# Reading a minibinder's interface with a HIT domain protein

The starting design is an 80-residue minibinder that lies mainly across the loops of its target, a HIT domain-containing protein from Actinomycetes.

Target sequence: MATEEVKIDTTCVFCDIIAERAPATIVRAWPETIAITPIDPVTPGHVLVIPHTHVTDVAESPEVSARTMARAAELAAEHPAVNIITSRGKPATQSVFHLHLHVVPRVPGDGLLLPWTSRP

Starting binder sequence: PDYLSPAFFDETVRALVAAGPENSVLAYKIGVFRRERPEAYRERFAALSPEQQRAVDEALDIHPNDLLGGPFRDGRRRRQ

Modelled complex:
């Protein structure tokens, strides 16, 4: 990195969190994966499960994705109902290009929509 | 960089205006400041120009699902 003024964006925010260069609320840590609270959780227990290895999305490295999913599943097992969601590409609403899995605990009446629940 | 300093926040907002509200890393840094220092955020935000305020608001609205954990968005239900 060869920059002189304030760097606008020369590193990944999730890499910064993993390297402890940025703050986060850590829920769980594994040797190769971390789970953090998102800034504005949508339900109690909503976490982001993030591999230490920087891969862009779920498709870049199936092996990293599989390991990340296994850790997300450990967290999902703590709740009776969960959606696990990851997005690839801006049309799917991806805005941070480091793989992360949302573990979203669900309860009746929480108001969150899925593709098949968008119709009453 | 000290992500929690007011000076870093001000610099990040200027960078966001220049880069556009779609820049998710800048949006995250702003979101971290807001989460960790909510009183300072309100003070610094109030001191921003109207253009800067709109850029911050737009950036935080664009990125809620990946960074901020906001509601899952459906195009028909994006605004409440």
């Amino acid at each position: 990195m060869a920059t002189e003024e304030v760097k606008i964006d020369t590193t990944c925010v999730f890499c910064d969190i993993i390297a402890e260069r940025a703050p986060a609320t850590i829920v769980r840590a594994w040797p190769e994966t971390i789970a953090i609270t998102p800034i504005d959780p949508v339900t109690p227990g909503h976490v982001l499960v993030i591999p230490h290895t920087h891969v862009t999305d779920v498709a870049e490295s199936p092996e990293v994705s599989a390991r990340t999913m296994a850790r997300a599943a450990e967290l999902a097992a703590e709740h009776p109902a969960v959606n696990i969601i990851t997005s690839r590409g801006k049309p799917a609403t991806q805005s941070v290009f480091h793989l992360h899995l949302h573990v979203v605990p669900r309860v009746p009446g929480d108001g969150l929509l899925l593709p098949w629940t968008s119709r009453p | 960089p000290d992500y929690l300093s007011p000076a870093f926040f001000d610099e990040t907002v200027r960078a966001l205006v220049a880069a556009g509200p779609e820049n998710s890393v800048l949006a995250y840094k702003i979101g971290v400041f807001r989460r960790e220092r909510p009183e300072a955020y309100r003070e610094r935000f109030a001191a921003l120009s109207p253009e800067q305020q709109r850029a911050v608001d737009e950036a935080l609205d664009i990125h809620p699902n990946d960074l901020l954990g906001g509601p899952f968005r459906d195009g028909r239900r994006r605004r409440q």

Binder helix 2 rests against target V13, I17, P23 and I39, with binder Y3 nearby on target R21, A22 and P23. Helix 4 hydrogen-bonds to target I39, D40, S95, V96, H100 and H102, and binder F72, in the following loop, touches target I85, V104 and L112.

All structures and binding effects here are computed predictions rather than measurements. Each variant is built from and compared with the reference, the best design so far. Mutations always refer to the binder.

## 1. L68->Q and P71->E

Q: Say we introduce L68->Q and P71->E. Is the prediction a gain, a loss or no real change in binding?

A: A loss. In the reference, L68 in helix 4 packs against target I39 and bonds backbone to backbone with D40, while loop residue P71 has no lasting contact. The variant cannot be placed reliably on the target. Losing a nonpolar contact or the proline's stiffness could be responsible.

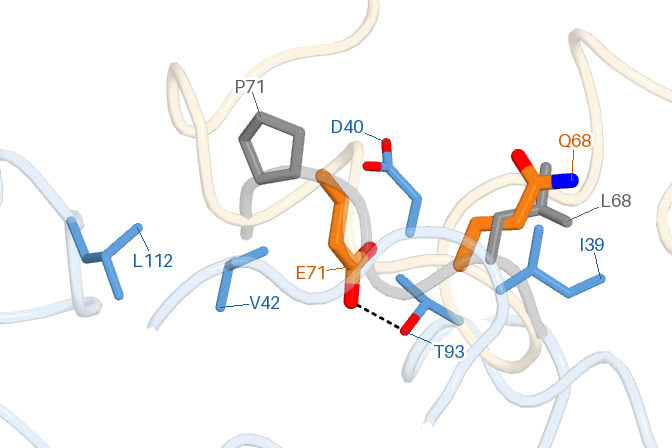
L68->Q and P71->E near target I39 and D40, with old side chains in gray, new ones in orange and target residues in blue. Only one of the repeated predictions is pictured each time, with dashes for its possible hydrogen bonds; the description keeps to bonds found in a majority of the models.

## 2. P64->A, R73->W and G75->D

Q: With P64->A, R73->W and G75->D, would predicted binding suffer?

A: No, it would improve greatly. None of the original residues holds a steady contact, nor does A64. D75 grazes target L113, while loop residue W73 settles against target V42, I85, H102, V104 and L112 and bonds backbone to backbone with L113. The pose shifts: binder E22 forms a salt bridge with target K90, and binder S24 bonds to the backbone of target T11 and V13. A large ring covering a mostly nonpolar patch is a plausible cause, though no mutation is isolated. This becomes the reference.

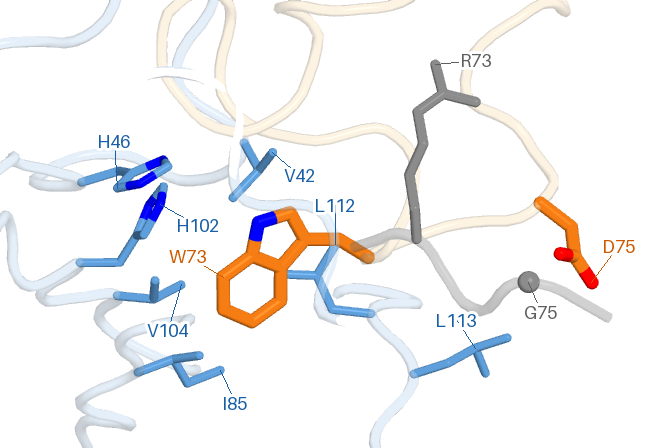
R73->W and G75->D near target I85, V104 and L113, with the old binder laid onto the new pose.

## 3. S24->N

Q: How is S24->N predicted to fare against the reference?

A: Better. In helix 2, both serine and asparagine bond to the backbone of target T11 and V13 and touch V13 and V96. The longer amide may meet that backbone more comfortably, but the unchanged contacts do not explain the gain. N24 is carried forward.

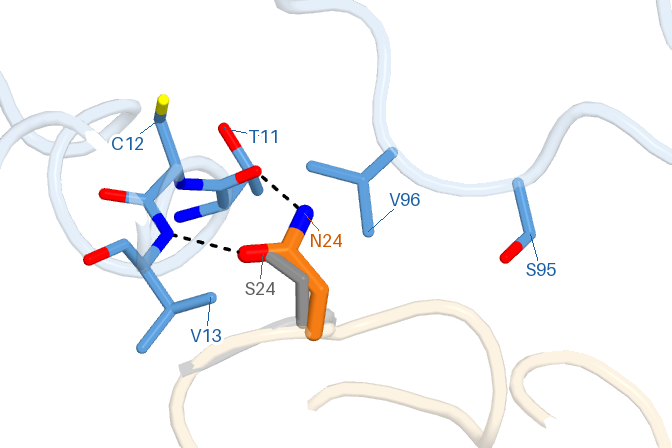
S24->N beside target T11, V13 and V96.

## 4. N23->H and R34->Y

Q: Say we make N23->H and R34->Y. Does modelled binding rise, fall or stay level?

A: It stays about level. Binder loop position 23 goes from brushing target T10 to brushing D9, and position 34 in helix 2 has no stable contact either way. Binder R35 gains a salt bridge to target D40, while W73 loses contact with target L114. The reference stands.

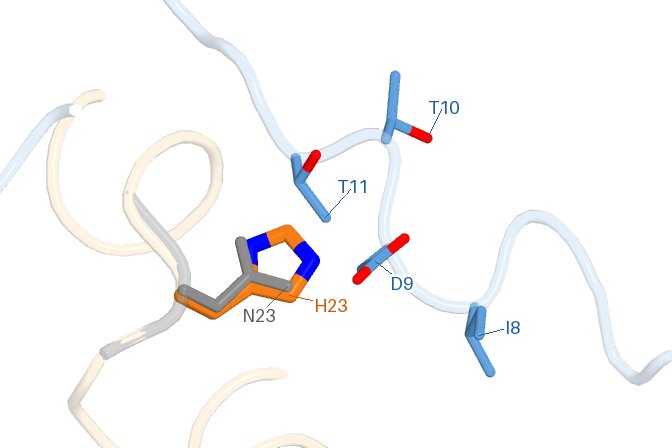
N23->H near target D9 and T10.

## 5. R35->K, D66->L and F72->Q

Q: Would R35->K, D66->L and F72->Q harm predicted binding?

A: Yes, severely. D66 in helix 4 hydrogen-bonds to target H100 and the backbone of S95 and V96. Leucine cannot do this and instead leans on target V13, F14 and V96. K35 still touches target I39 but lacks arginine's bond to its backbone, and Q72 gives up phenylalanine's contact with target I85. Any of these losses may contribute.

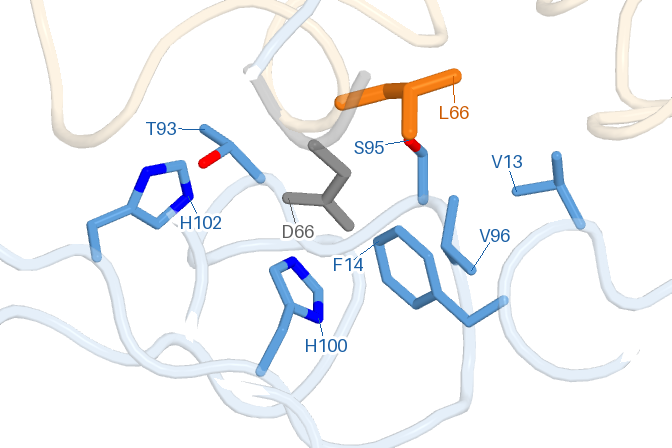
D66->L among target F14, S95, V96 and H100.

## 6. I62->Q, D66->T and L67->Y

Q: How does a variant with I62->Q, D66->T and L67->Y compare in the predictions?

A: It fares much worse. All three sit in helix 4. Q62 keeps the backbone bond to target S95, and Y67 keeps the one to I39 while trading contact with F14 for V13. T66 bonds to target S95 but lacks aspartate's bonds to H100 and the S95 and V96 backbone. That lost network is a likely cause, although tyrosine's bulk could also matter.

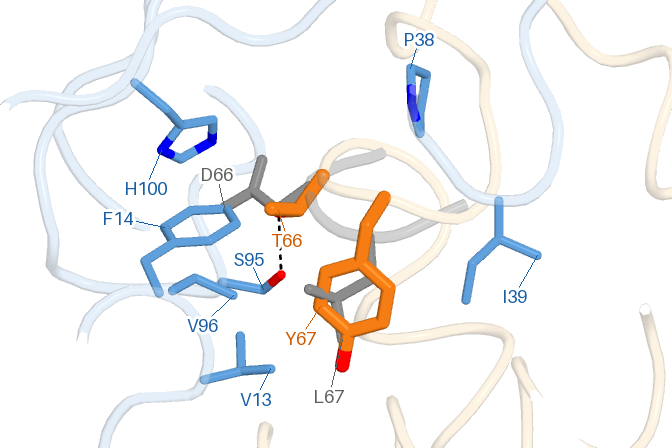
D66->T and L67->Y near target V13, F14, V96 and H100.

## 7. D2->N

Q: Suppose we introduce D2->N. Is a gain, a loss or no real change expected?

A: No real change. Neither residue at this N-terminal loop position holds on to the target, so the charge seems unimportant. The reference keeps D2.

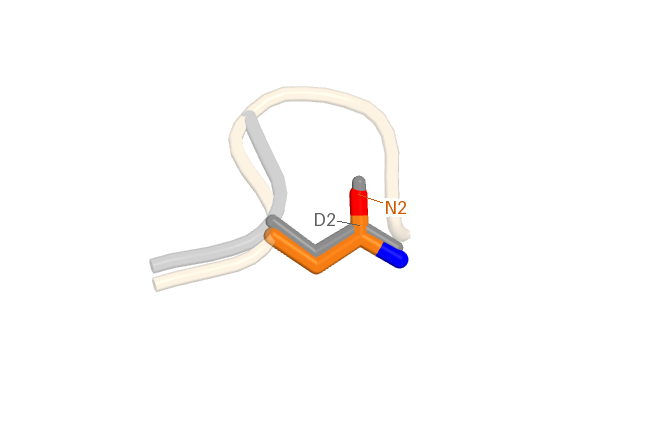
D2->N, with no target residue close enough to be drawn.

## 8. G69->Y

Q: If G69->Y is made, does computed binding suffer?

A: No, it holds steady. This loop glycine skims target P38, D40, V42, H46 and H102. Tyrosine packs against D40, and binder N65 and P71 pick up contacts, yet these bring no clear benefit. G69 stays.

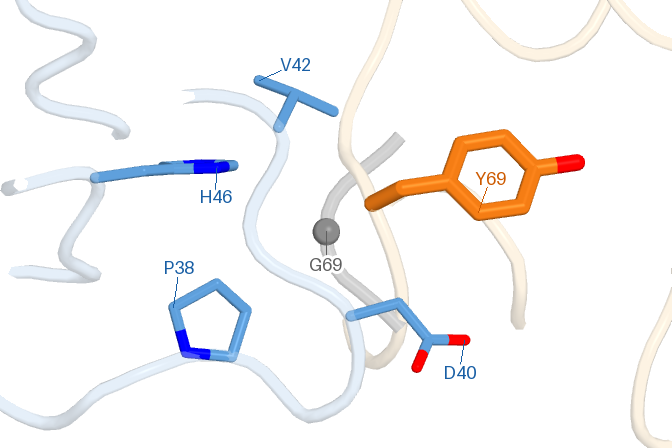
G69->Y near target P38, D40, V42 and H46.

## 9. D75->F

Q: How is D75->F expected to fare?

A: About equally. D75 in helix 5 only grazes target L113, and phenylalanine finds no steady partner. This suggests that the aspartate is not what drives the predicted gain in variant 2. The reference is unchanged.

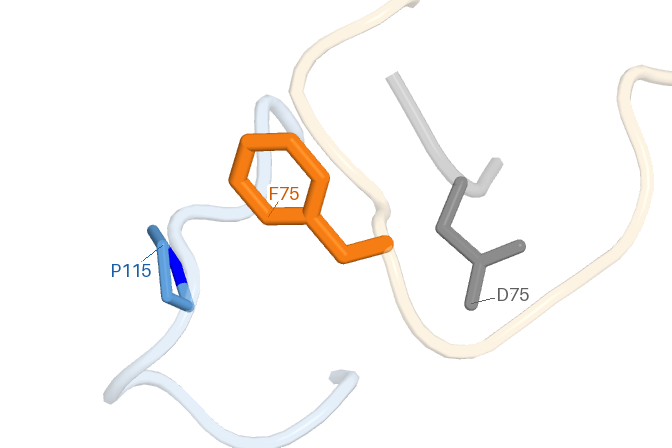
D75->F near target P115, with the old binder laid onto the new pose.

## 10. H63->A

Q: Say we engineer in H63->A. Is that a predicted gain, a loss or neither?

A: A large loss. H63 in helix 4 both hydrogen-bonds to and packs against target S95, which alanine scarcely reaches. New bonds from binder N65 and D66 do not compensate. This lone mutation suggests that the polar ring is an important anchor.

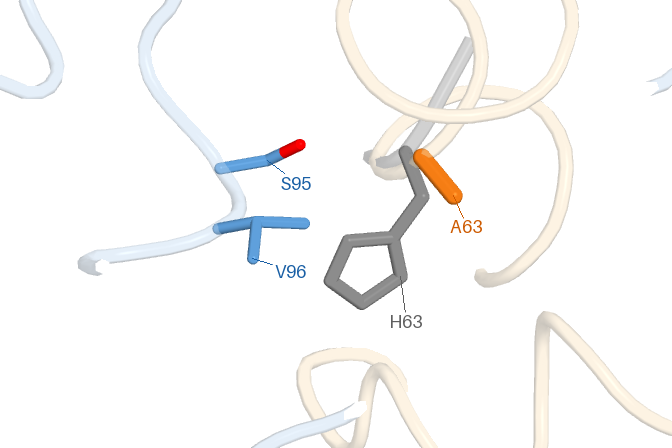
H63->A beside target S95 and V96.

## 11. Y28->P and R76->Y

Q: Would Y28->P and R76->Y weaken modelled binding?

A: Yes, greatly. Y28 spans target V13, I17 and I39 and bonds to the backbone of P23, whereas R76 in helix 5 only brushes the target. The variant has no dependable pose. Proline removes the ring and may distort helix 2, making it the likelier cause.

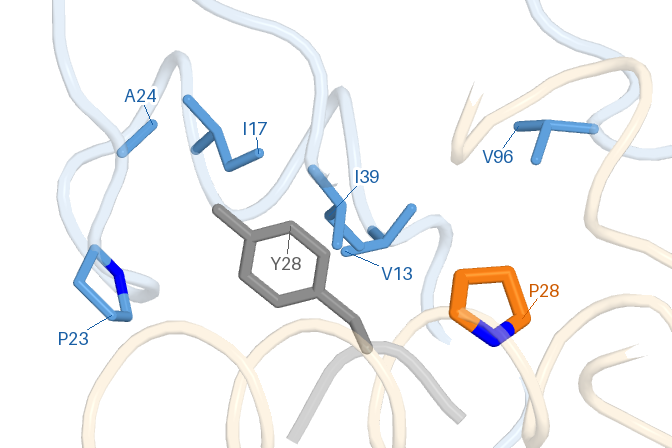
Y28->P near target V13, I17, P23 and I39.

## 12. Y3->W and L67->I

Q: How do Y3->W and L67->I together fare in the predictions?

A: Better. In the N-terminal loop, W3 gives up tyrosine's bond to the backbone of target R21 but covers A22 as well as P23. I67 keeps the backbone bond to target I39 and the contact with V96, while leaving F14. Binder L68 gains a backbone bond to I39. Either the broader ring or the branched side chain may fit better, and both are carried forward.

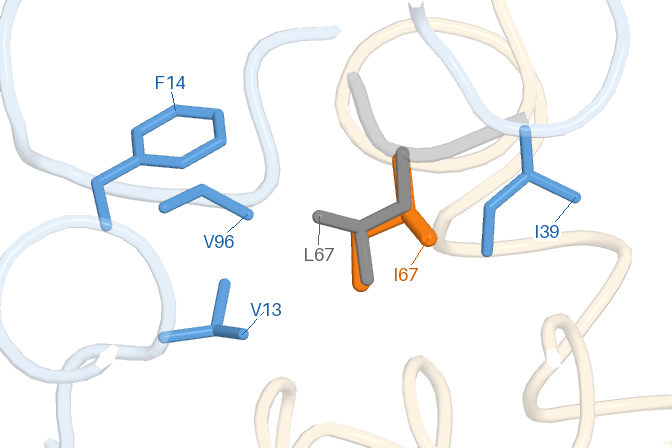
L67->I near target F14, I39 and V96.

## 13. D66->E

Q: Suppose we make D66->E. Is the computed result a gain, a loss or no real change?

A: A large loss. Glutamate keeps the charge and the bonds to target S95, V96 and H100, though it no longer packs against V96, and binder L68 loses its backbone bond to target I39. These changes hardly explain so large a drop. Since the variants with leucine and threonine also rank far lower, the site may need aspartate's short reach as well as its carboxylate.

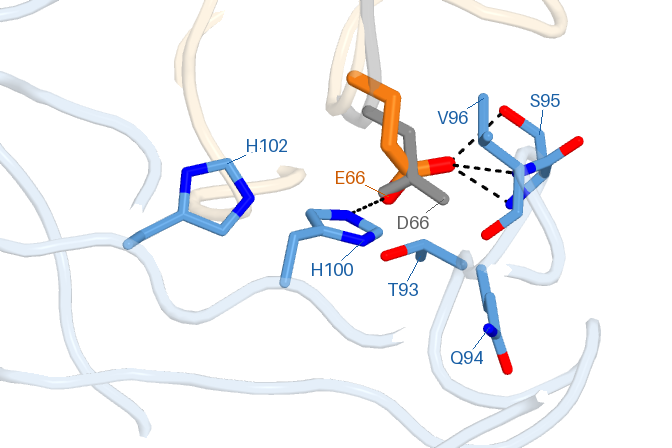
D66->E among target Q94, S95, V96 and H100.

## 14. L68->A, F72->W and R76->K

Q: With L68->A, F72->W and R76->K, is binding expected to suffer?

A: Yes. A68 keeps the backbone bond to target D40 but loses leucine's packing and backbone bond with I39. W72 extends from target I85 to V104 and L112, and position 76 stays unengaged. As in variant 1, replacing L68 accompanies a predicted loss, which hints that its nonpolar bulk matters without isolating it.

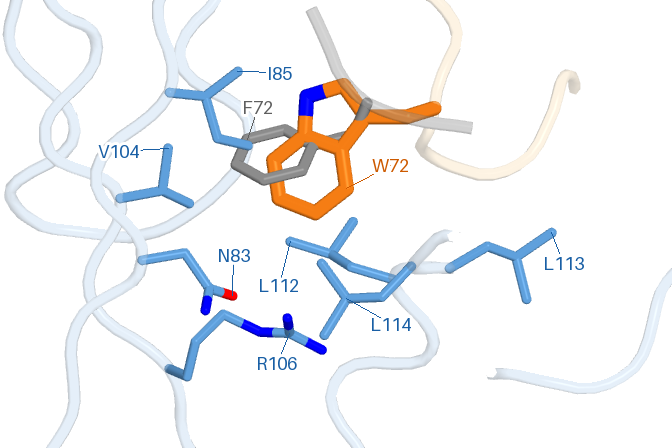
F72->W near target I85, V104 and L112.

## 15. N65->P and P71->S

Q: How does the variant with N65->P and P71->S fare in the models?

A: Worse. N65 in helix 4 hydrogen-bonds to target T93, whereas proline merely rests against it. Position 71 has no steady contact either way. The lost bond could be responsible, as could the effect on backbone shape of adding one proline and removing another.

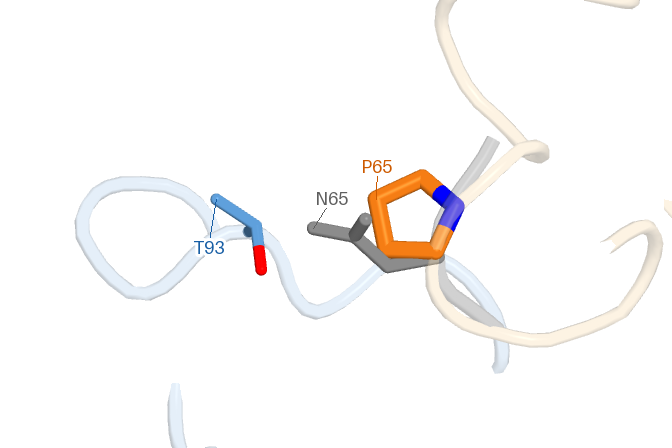
N65->P beside target T93.

## 16. G31->A

Q: Say we introduce G31->A. Does predicted binding gain, lose or stay the same?

A: It gains. Glycine in helix 2 hardly reaches target I39, but alanine's methyl group packs against it. Filling that gap, along with alanine's greater preference for helices, probably accounts for the result, even though binder L68 loses its backbone bond to I39. A31 joins the reference.

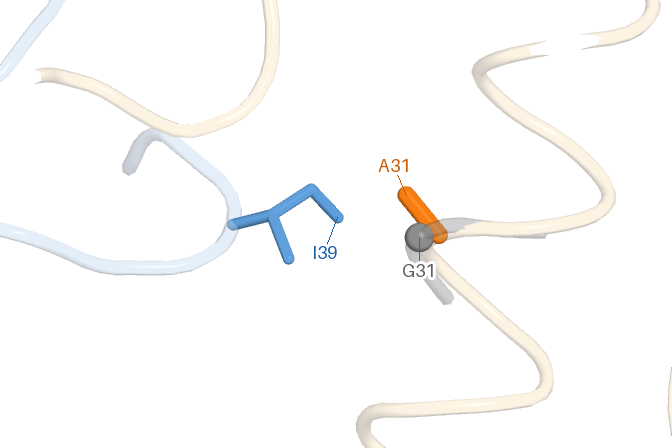
G31->A beside target I39.

## 17. N24->H, G69->I and W73->I

Q: Would N24->H, G69->I and W73->I reduce predicted binding?

A: Yes, sharply. H24 keeps asparagine's bonds to the backbone of target T11 and V13, and I69 presses against target H46 and H102. I73 loses tryptophan's hold on target I85 and L114, and contacts along helix 4 rearrange. The missing ring is a likely cause, consistent with variant 2, but crowding at 24 or 69 is also possible.

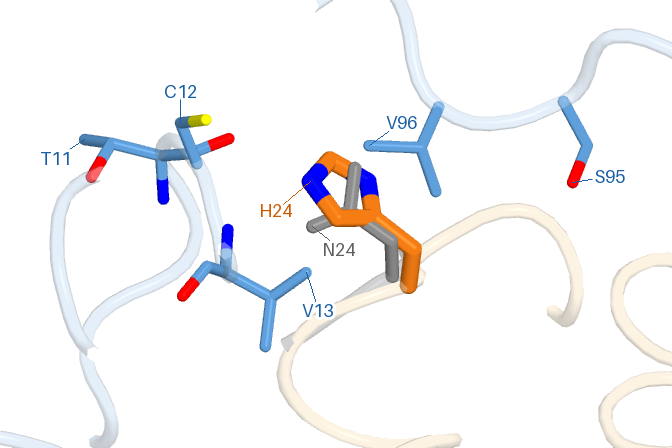
N24->H near target T11, C12 and V13.

## 18. V25->A, Y28->L and I67->F

Q: How are V25->A, Y28->L and I67->F together predicted to fare?

A: Much worse. A25 only skims the target loop where valine packs against T11, C12 and V13. L28 still touches target V13 and I39 but loses I17 and the bond to P23. F67 reaches target V13 and F14 but loses the backbone bond to I39, and the pose shifts. Smaller side chains on helix 2 may loosen the fit while the ring at 67 crowds it, though their effects cannot be separated.

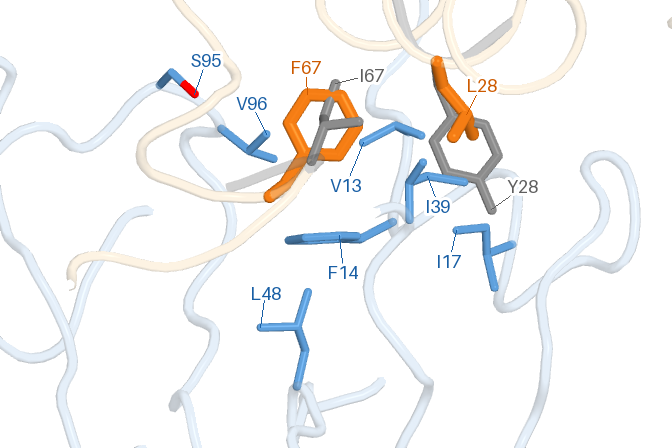
Y28->L and I67->F near target V13, F14, I17 and I39.

## What the predictions favor

The best design is variant 16, which carries Y3->W, S24->N, G31->A, P64->A, L67->I, R73->W and G75->D. It is predicted to bind far better than the start, with a confidently modelled interface.

Final binder sequence: PDWLSPAFFDETVRALVAAGPENNVLAYKIAVFRRERPEAYRERFAALSPEQQRAVDEALDIHANDILGGPFWDDRRRRQ

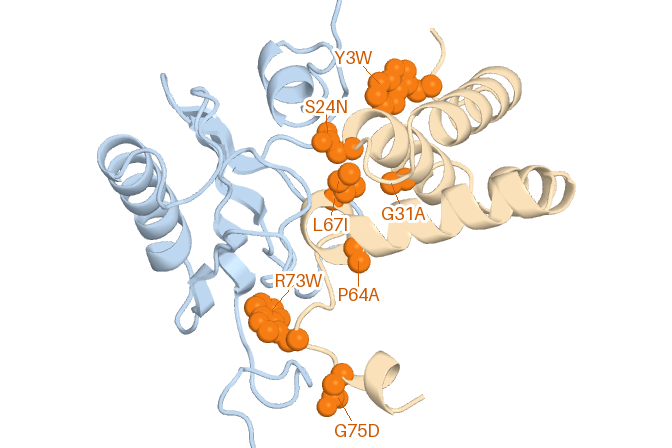
The whole final complex, with the target in pale blue, the binder in pale orange and side chains that differ from the start as orange spheres.

The predictions favor precise polar contacts from helix 4 to target S95, V96 and H100. Binder H63 and D66 have the clearest support, since replacing either alone brings a large predicted loss, even when glutamate preserves the charge. N65 adds a bond to target T93.

Around target V13 and I39, they favor closely fitted, mostly nonpolar side chains: binder V25, Y28, A31, I67 and L68, with N24 bonding to the neighboring target backbone. On the flanks, they favor aromatic rings, with binder F72 and W73 against target I85 and W3 against target A22 and P23. Of these, only N24 and A31 are tested alone.

The changes to avoid are replacing H63 or D66 and, more tentatively, shrinking Y28, L68 or W73, putting a ring at 67, or placing proline at 28 or 65. The substitutions tried at peripheral binder positions 2, 23, 34 and 75 make little predicted difference.